Designing a minibinder against a bacterial phosphopantetheinyl transferase

The target is a 4'-phosphopantetheinyl transferase domain-containing protein from a Flavobacteriales bacterium.

Target sequence: MPLLLKKEENNNTVLIWEISEPLKKLISLSSNTDCSHLKNDKRKKEFLACRILLNIYNKELKISYSKNGAPNLNNHQYISISHSDDLVCIIISDKKIGIDIEMISDKSLRLKEKFINSHHTKLNKEKSTLIWCIKEAVFKFHEIGNVDFIKHISVREFIIKENGEIDISFKKNTLKSYYFKVGNSYLAYVCK

Starting binder: MDDEYKLEKIRRYLSYMVGVDITSEIDDSDAVKSARRIKKKLKSLGVDSSAVFARLDFILDDD

This is the structural model for those sequences.
């Protein structure tokens, strides 16, 4: 089944879709959602999979976007969206939340100086990917921009696991990050 | 990933992040050129843009 995960915890619902379907199938599964404003087939598939996940959660919900591009629901709940490789994920919550999913690769390790400002023991591709995920999730949680990954977000030293929790410092506030491994990817989400 | 996909990611995430109109800097055929022009514009405006630069580099980096 292309629905890979539905997980409910701490009043949050995480859903993950693994894309393996051709575009025509995803259009049908999404109840013929219009994706004609997009040019790229992979982006079309990601867009449609997101709507399929939302329909699984609650078929009455619709996504709209703020002028700055942040996704919103037509009810009181919050949504955050991410995709990497063939995975698309959403999180739905009663409070502000941000999510990110990233395939583990050497990319984050090559770029570490762009977003890591503190010492981390055994900094490898897994740990650097998770730190990137967490900082992206904080950015999405914040929504209003003006974020410096080096100056504003601090991730303390930690031992990476298959899943866990890490307290984050963001502009003098403490946030909670939660993470788990999904195939060859890390997924992280952040809330107060 | 191809330039078309990279350009779609640039449009979506950067409009969201920066609070300024960067669409005039996007060359629809060249993601690398678009990213350079966006970085140059943001630097000239003095916008706190470390996260934007990191994200642009992340979008453009091929494994």
């Amino acid at each position: 089944m292309p629905l890979l995960l539905k997980k409910e915890e701490n009043n949050n619902t995480v859903l993950i879709w693994e894309i393996s379907e051709p575009l025509k199938k995803l259009i049908s599964l999404s109840s013929n959602t219009d994706c004609s404003h997009l040019k790229n087939d992979k982006r079309k598939k990601e867009f449609l999979a997101c709507r399929i996940l939302l329909n699984i959660y609650n078929k009455e919900l619709k996504i709209s976007y703020s002028k700055n591009g942040a996704p919103n629901l037509n009810n009181h709940q919050y949504i955050s969206i991410s995709h990497s490789d063939d995975l698309v994920c959403i999180i739905i919550s009663d409070k502000k939340i941000g999510i990110d999913i990233e395939m583990i690769s050497d990319k984050s390790l090559r770029l570490k100086e762009k977003f890591i400002n503190s010492h981390h023991t055994k900094l490898n591709k897994e740990k650097s990917t998770l730190i990137w995920c967490i900082k992206e999730a904080v950015f999405k949680f914040h929504e209003i921009g003006n974020v410096d990954f080096i100056k504003h977000i601090s991730v303390r030293e930690f031992i990476i696991k298959e899943n866990g929790e890490i307290d984050i410092s963001f502009k003098k506030n403490t946030l909670k990050s939660y993470y788990f491994k999904v195939g060859n990817s890390y997924l992280a989400y952040v809330c107060k | 990933m191809d330039d078309e996909y990279k350009l779609e990611k640039i449009r979506r995430y950067l409009s969201y992040m920066v609070g300024v109109d960067i669409t005039s800097e996007i060359d629809d055929s060249d993601a690398v050129k678009s990213a350079r022009r966006i970085k140059k514009k943001l630097k000239s405006l003095g916008v706190d843009s470390s996260a934007v630069f990191a994200r642009l580099d992340f979008i453009l980096d091929d494994d």

Every structure and binding outcome here is predicted by computation, not measured.

The first candidate mutates the binder with E8->N and D63->E. E8, in helix 1, hydrogen-bonds to the backbone of target K39 and rests against target R43, while D63 forms a salt bridge with target R110. Compared with the start, the pair produces much looser predicted binding and is dropped. The binder has no reliable placement, so contacts cannot show which mutation is responsible.

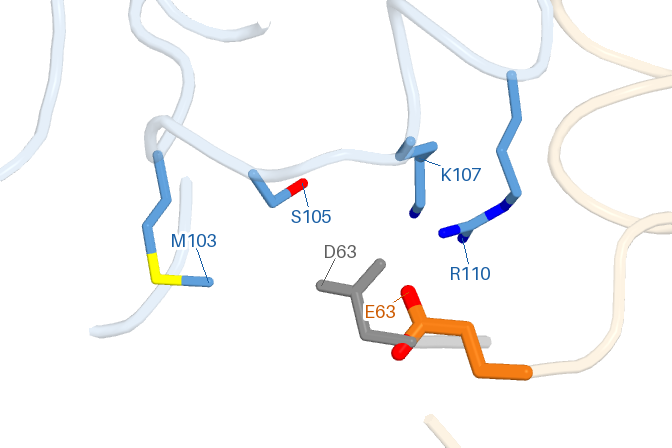
D63->E overlaid on the earlier pose near target K107 and R110, with the old side chain gray, the new one orange and target residues blue. The close-ups each come from a single predicted structure, whose polar contacts are dashed; the text follows the consensus of the predictions, so the two can differ.

Next come R12->E and S49->A. Binder R12 touches target Y65 and sits close to the target's R43, another positive charge; loop residue S49 has no lasting contact. Predicted affinity improves, and both mutations carry forward. E12 hydrogen-bonds to target H83, and binder S15 gains a backbone hydrogen bond with target G69. Since A49 makes no steady contact either, relief of charge repulsion is the likeliest explanation, though neither mutation is tested alone.

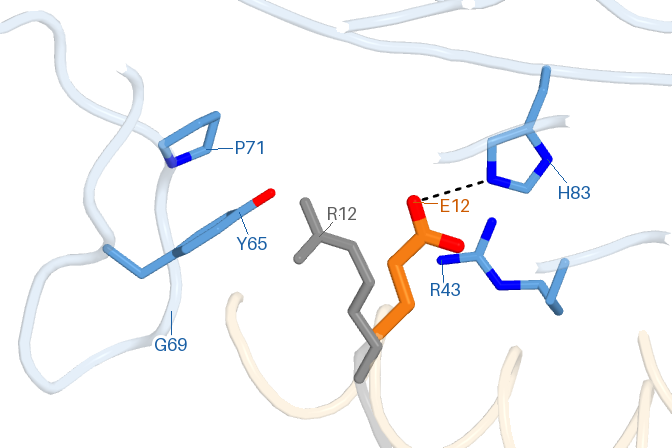
R12->E beside target R43, Y65 and H83.

The next candidate combines E8->D, K9->R, V32->E and R55->M. E8 contacts target L38, K39 and R43, K9 hydrogen-bonds to target H83, and V32 in helix 2 has no steady partner. R55, in helix 3, touches target W132 and forms a salt bridge with target E136. Under these mutations, predicted affinity holds about steady, and they are not kept. D8 retains only R43, and R9 touches H83 without the hydrogen bond. M55 gives up the salt bridge but reaches target F139 and F149, so nonpolar contact may offset the lost polar bonds.

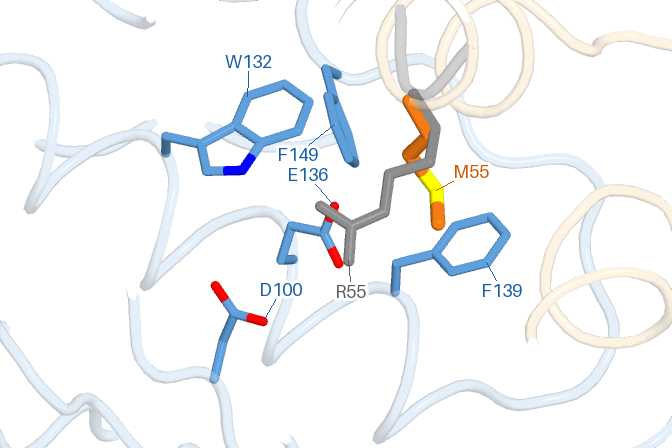
R55->M among target W132, E136, F139 and F149.

K9->R returns, now with S15->A and S50->G. The old residues hydrogen-bond to target H83, G69 and D148, respectively. In predicted binding, this is an improvement over the best design so far, and it takes over. R9 lies against target R43 and H83, A15 meets target N68, and G50 grazes target V147 and D148. Nearby, binder D48 gains hydrogen bonds to target V147 and H152 and a salt bridge with target K151. Removing the side chain at position 50 may let the start of helix 3 settle closer, although its share of the gain is unknown.

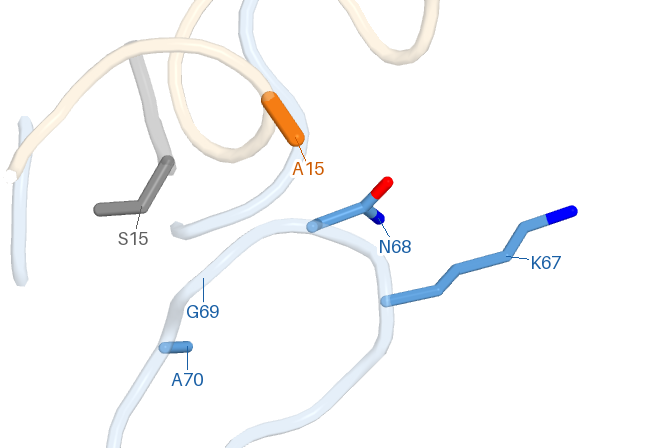
S15->A near target K67, N68, G69 and A70.

On that background come Y13->R, V18->G, V52->I and R55->K. Y13 only brushes target K140, neither valine has a steady contact, and R55 pairs with target E136 while touching target F139. The set produces tighter predicted binding and becomes the best design so far. R13 and K55 now both form salt bridges with E136, R13 and I52 lie against F139, and G18 skims target K67 and N68. The gain plausibly comes from both helices engaging the same acidic and aromatic patch.

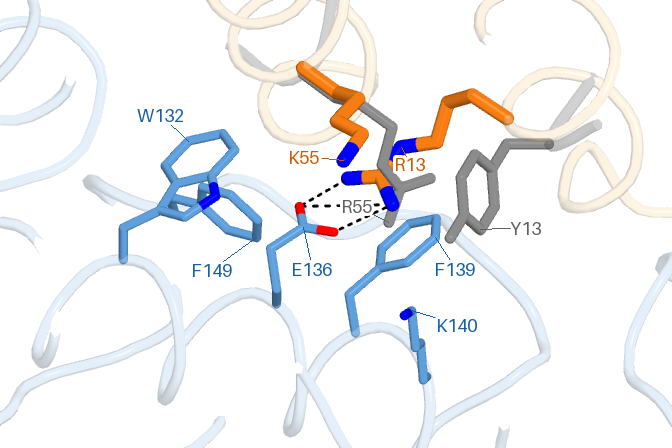
R55->K and Y13->R around target E136, F139 and K140.

Another candidate makes A49->E, G50->A, A54->P and F58->N. A49 brushes target V147, G50 shares a backbone hydrogen bond with it, and A54 rests on target W132 and F149. F58 nestles among target E102, K107, S108, L111 and W132. Predicted affinity is sharply reduced, and the set is discarded. No dependable pose emerges, but proline may disrupt helix 3, and a small polar asparagine probably replaces a nestled ring poorly.

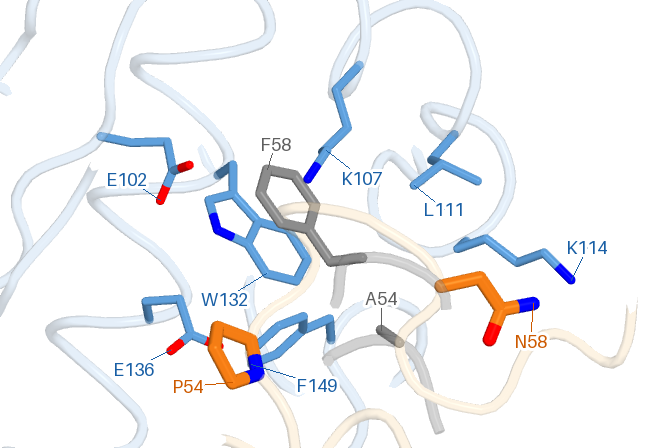
F58->N and A54->P overlaid on the earlier pose near target L111, W132 and F149.

At the binder's N-terminal end come D2->A, Y5->W and E8->R. D2 hydrogen-bonds to target N40, Y5 to target E46, and E8 to the backbone of target K39 and N40. Under these mutations, predicted affinity goes down steeply, so none is kept. Those hydrogen bonds disappear, and binder E4 also loses its hold on K39 and N40. W5 just grazes target K42, while R8 touches N40. Tryptophan lacks tyrosine's hydroxyl, and arginine cannot accept hydrogen bonds as glutamate does, which may explain the loosening.

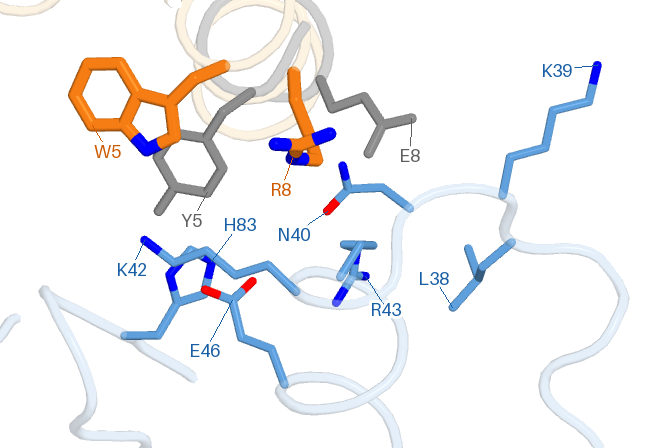
E8->R and Y5->W beside target K39, N40, K42, R43 and E46.

The next set is M17->A, G19->N, A51->P and D57->H. Loop residues M17 and G19 lightly touch target N68 and K67, respectively. A51 sits against target F139, V147 and F149, with a backbone hydrogen bond to V147, and D57 pairs with target K114. In predicted binding, this is a large step backward, and it is set aside. A17 and N19 have no steady partners, and H57 touches target L111 and K114 without a salt bridge. P51 keeps its neighbors but has no backbone NH to donate, and binder D48 loses its backbone bonds to target N146 and V147. These polar losses are a likely cause.

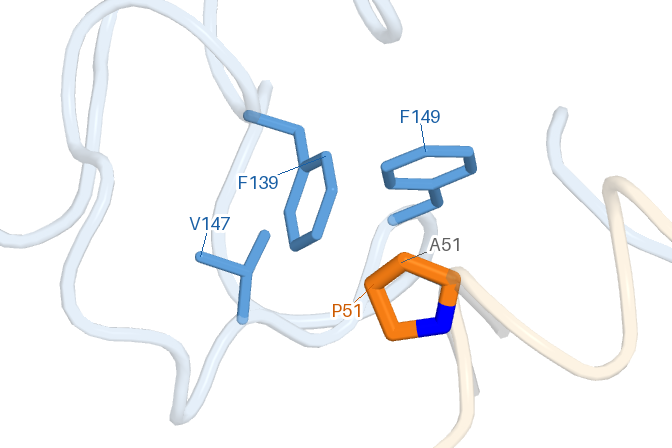
A51->P against target F139, V147 and F149.

Then come D2->E, E12->D, A51->L and F58->S. D2 bonds to target N40, and E12 now forms a salt bridge with target R43 alongside its bond to target H83. A51 faces target F139 and F149, and F58 faces target L111 and W132. The combination produces far looser predicted binding and is rejected. Without a trustworthy pose the reasons are guesses: leucine may crowd alanine's spot, while serine and aspartate may fall short of their partners.

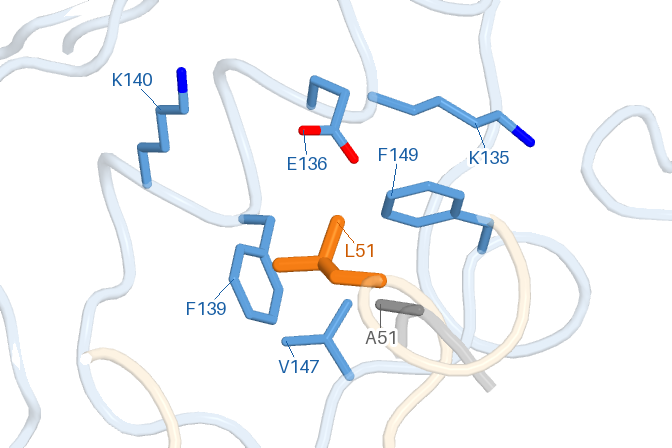
A51->L overlaid on the earlier pose near target F139, V147 and F149.

Another combination is E12->N, K55->F, F58->W and D61->N. E12, K55 and D61 form salt bridges with target R43, E136 and R110, respectively, and F58 occupies the site beside target W132. Expected affinity is greatly reduced, and the mutations are dropped. N12 shifts to target N68 and G69, F55 only skims W132 and E136, and N61 holds R110 through a hydrogen bond involving backbone. W58 keeps most of the old ring's neighbors, so the lost charge pairs seem the likelier cause, though its bulk could contribute.

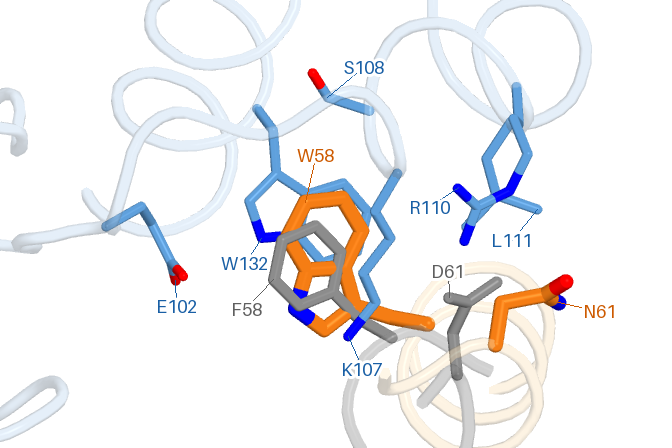
F58->W and D61->N among target K107, R110, L111 and W132.

The next candidate pairs E4->D with E12->K in helix 1. E4 touches target K39 and hydrogen-bonds to target N40, while E12 engages target R43 and H83. Under this pair, computed affinity falls a long way, and neither is kept. The binder cannot be placed with confidence. Lysine probably restores repulsion with R43, and the shorter D4 may reach N40 less well.

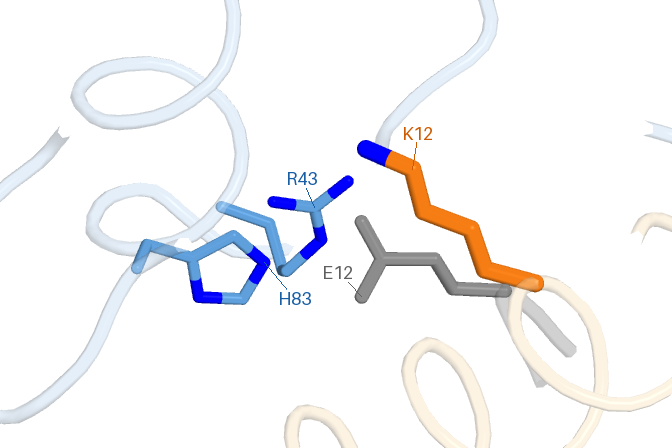
E12->K overlaid on the earlier pose beside target R43 and H83.

E12->H follows, with A15->G and D61->E. E12 has the same partners, A15 shares a backbone hydrogen bond with target G69, and D61 contacts target K107, R110 and L111. In modeled binding, this is a big step back from the best design so far, which stays. Again the pose is uncertain. Histidine lacks the negative charge that suits target R43, and glycine may weaken helix 1.

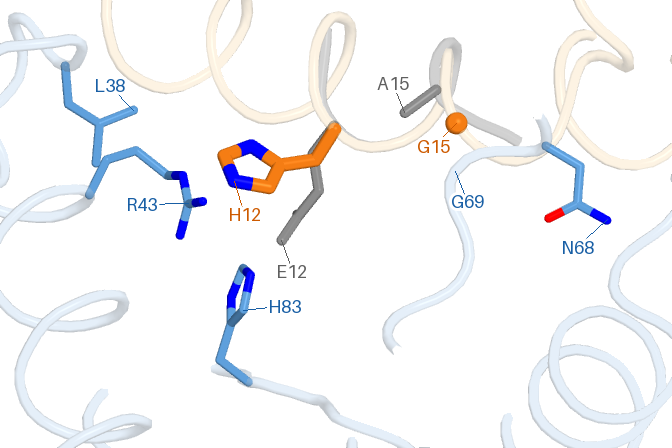
E12->H and A15->G overlaid on the earlier pose near target R43, G69 and H83.

Next are E4->D, A54->G and K55->T. E4 bonds to target N40, A54 lies on target W132 and F149, and K55 pairs with target E136. Together they produce much looser predicted binding and are discarded. D4 and G54 make only glancing contact with N40 and W132, respectively, and T55 trades the salt bridge for a hydrogen bond. Each side chain is shortened or removed, so lost reach is a plausible explanation.

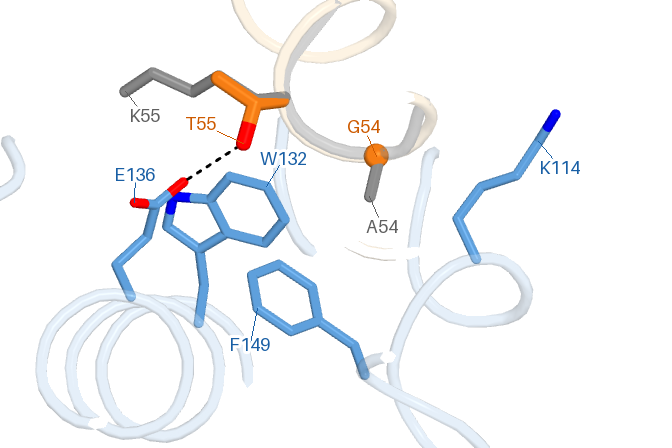
K55->T and A54->G near target W132, E136 and F149.

Another candidate carries D2->Y, E8->H, R13->E and D63->E. D2 and E8 hold the target loop around N40, R13 engages target E136 and F139, and D63 now only brushes target R110. Predicted affinity is heavily reduced, and the set is dropped. No convincing pose is available, but E13 would likely repel E136, and the loop would lose acidic partners.

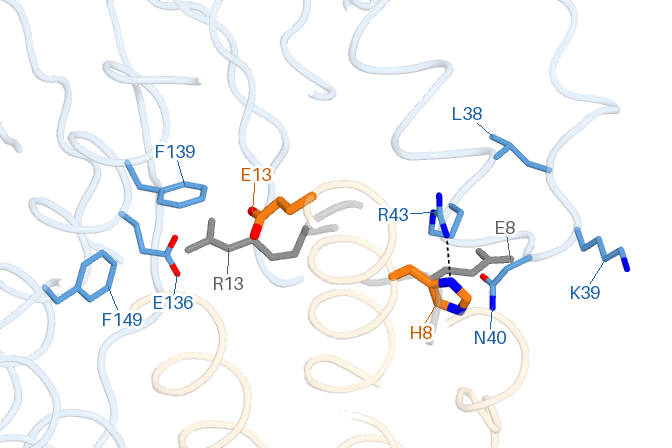
E8->H and R13->E overlaid on the earlier pose near target N40, R43, E136 and F139.

Then come Y5->Q, A49->F, K55->Y and D61->W. Y5 lies against target N40, K42, R43 and E46, and A49 grazes target V147. K55 and D61 pair with target E136 and R110, respectively. Under these mutations, expected affinity goes down sharply, and none is kept. Q5, F49 and Y55 touch the target only lightly, while W61 keeps its neighbors without the salt bridge. Binder R9 gains a salt bridge with E46, apparently too little to offset the losses.

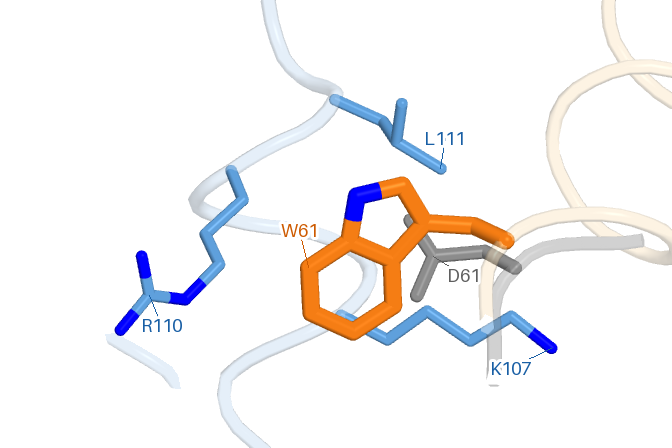
D61->W beside target K107, R110 and L111.

The best design overall is the fifth candidate, predicted to bind far better than the start, with a confidently modeled interface. It carries K9->R, R12->E, Y13->R, S15->A, V18->G, S49->A, S50->G, V52->I and R55->K.

Final binder: MDDEYKLERIRERLAYMGGVDITSEIDDSDAVKSARRIKKKLKSLGVDAGAIFAKLDFILDDD

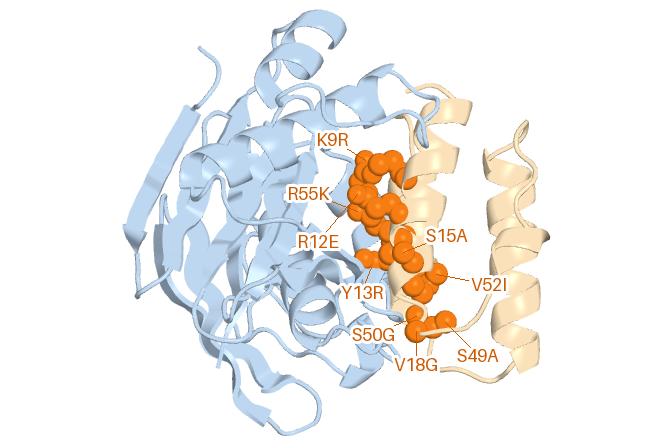
The final complex, with the target pale blue, the binder pale orange and side chains that differ from the start as orange spheres.

So what does this target want? Mutations always come in groups here, so each preference is an inference. Along the binder's N-terminus and helix 1, the predictions favor acidic D2, E4 and E8 against the target's K39 and N40 loop, and a tyrosine at 5 reaching target E46. They also favor glutamate at 12 beside target R43 and H83, and arginine at 13 facing target E136 and F139.

Around helix 3, they favor D48 followed by small residues, G50 and A51, whose backbones bond to target V147. Nonpolar A51, I52, A54 and F58 cover the surface formed by target F139, F149, W132 and L111. Acidic D57 and D61 meet target K114 and R110. Lysine at 55 suits target E136, though methionine is tolerated in one earlier combination.

The predictions argue against prolines in helix 3, small polar residues at 58, aromatic rings at 55, shortening E4, replacing E12, and removing or reversing the charges that complement the target.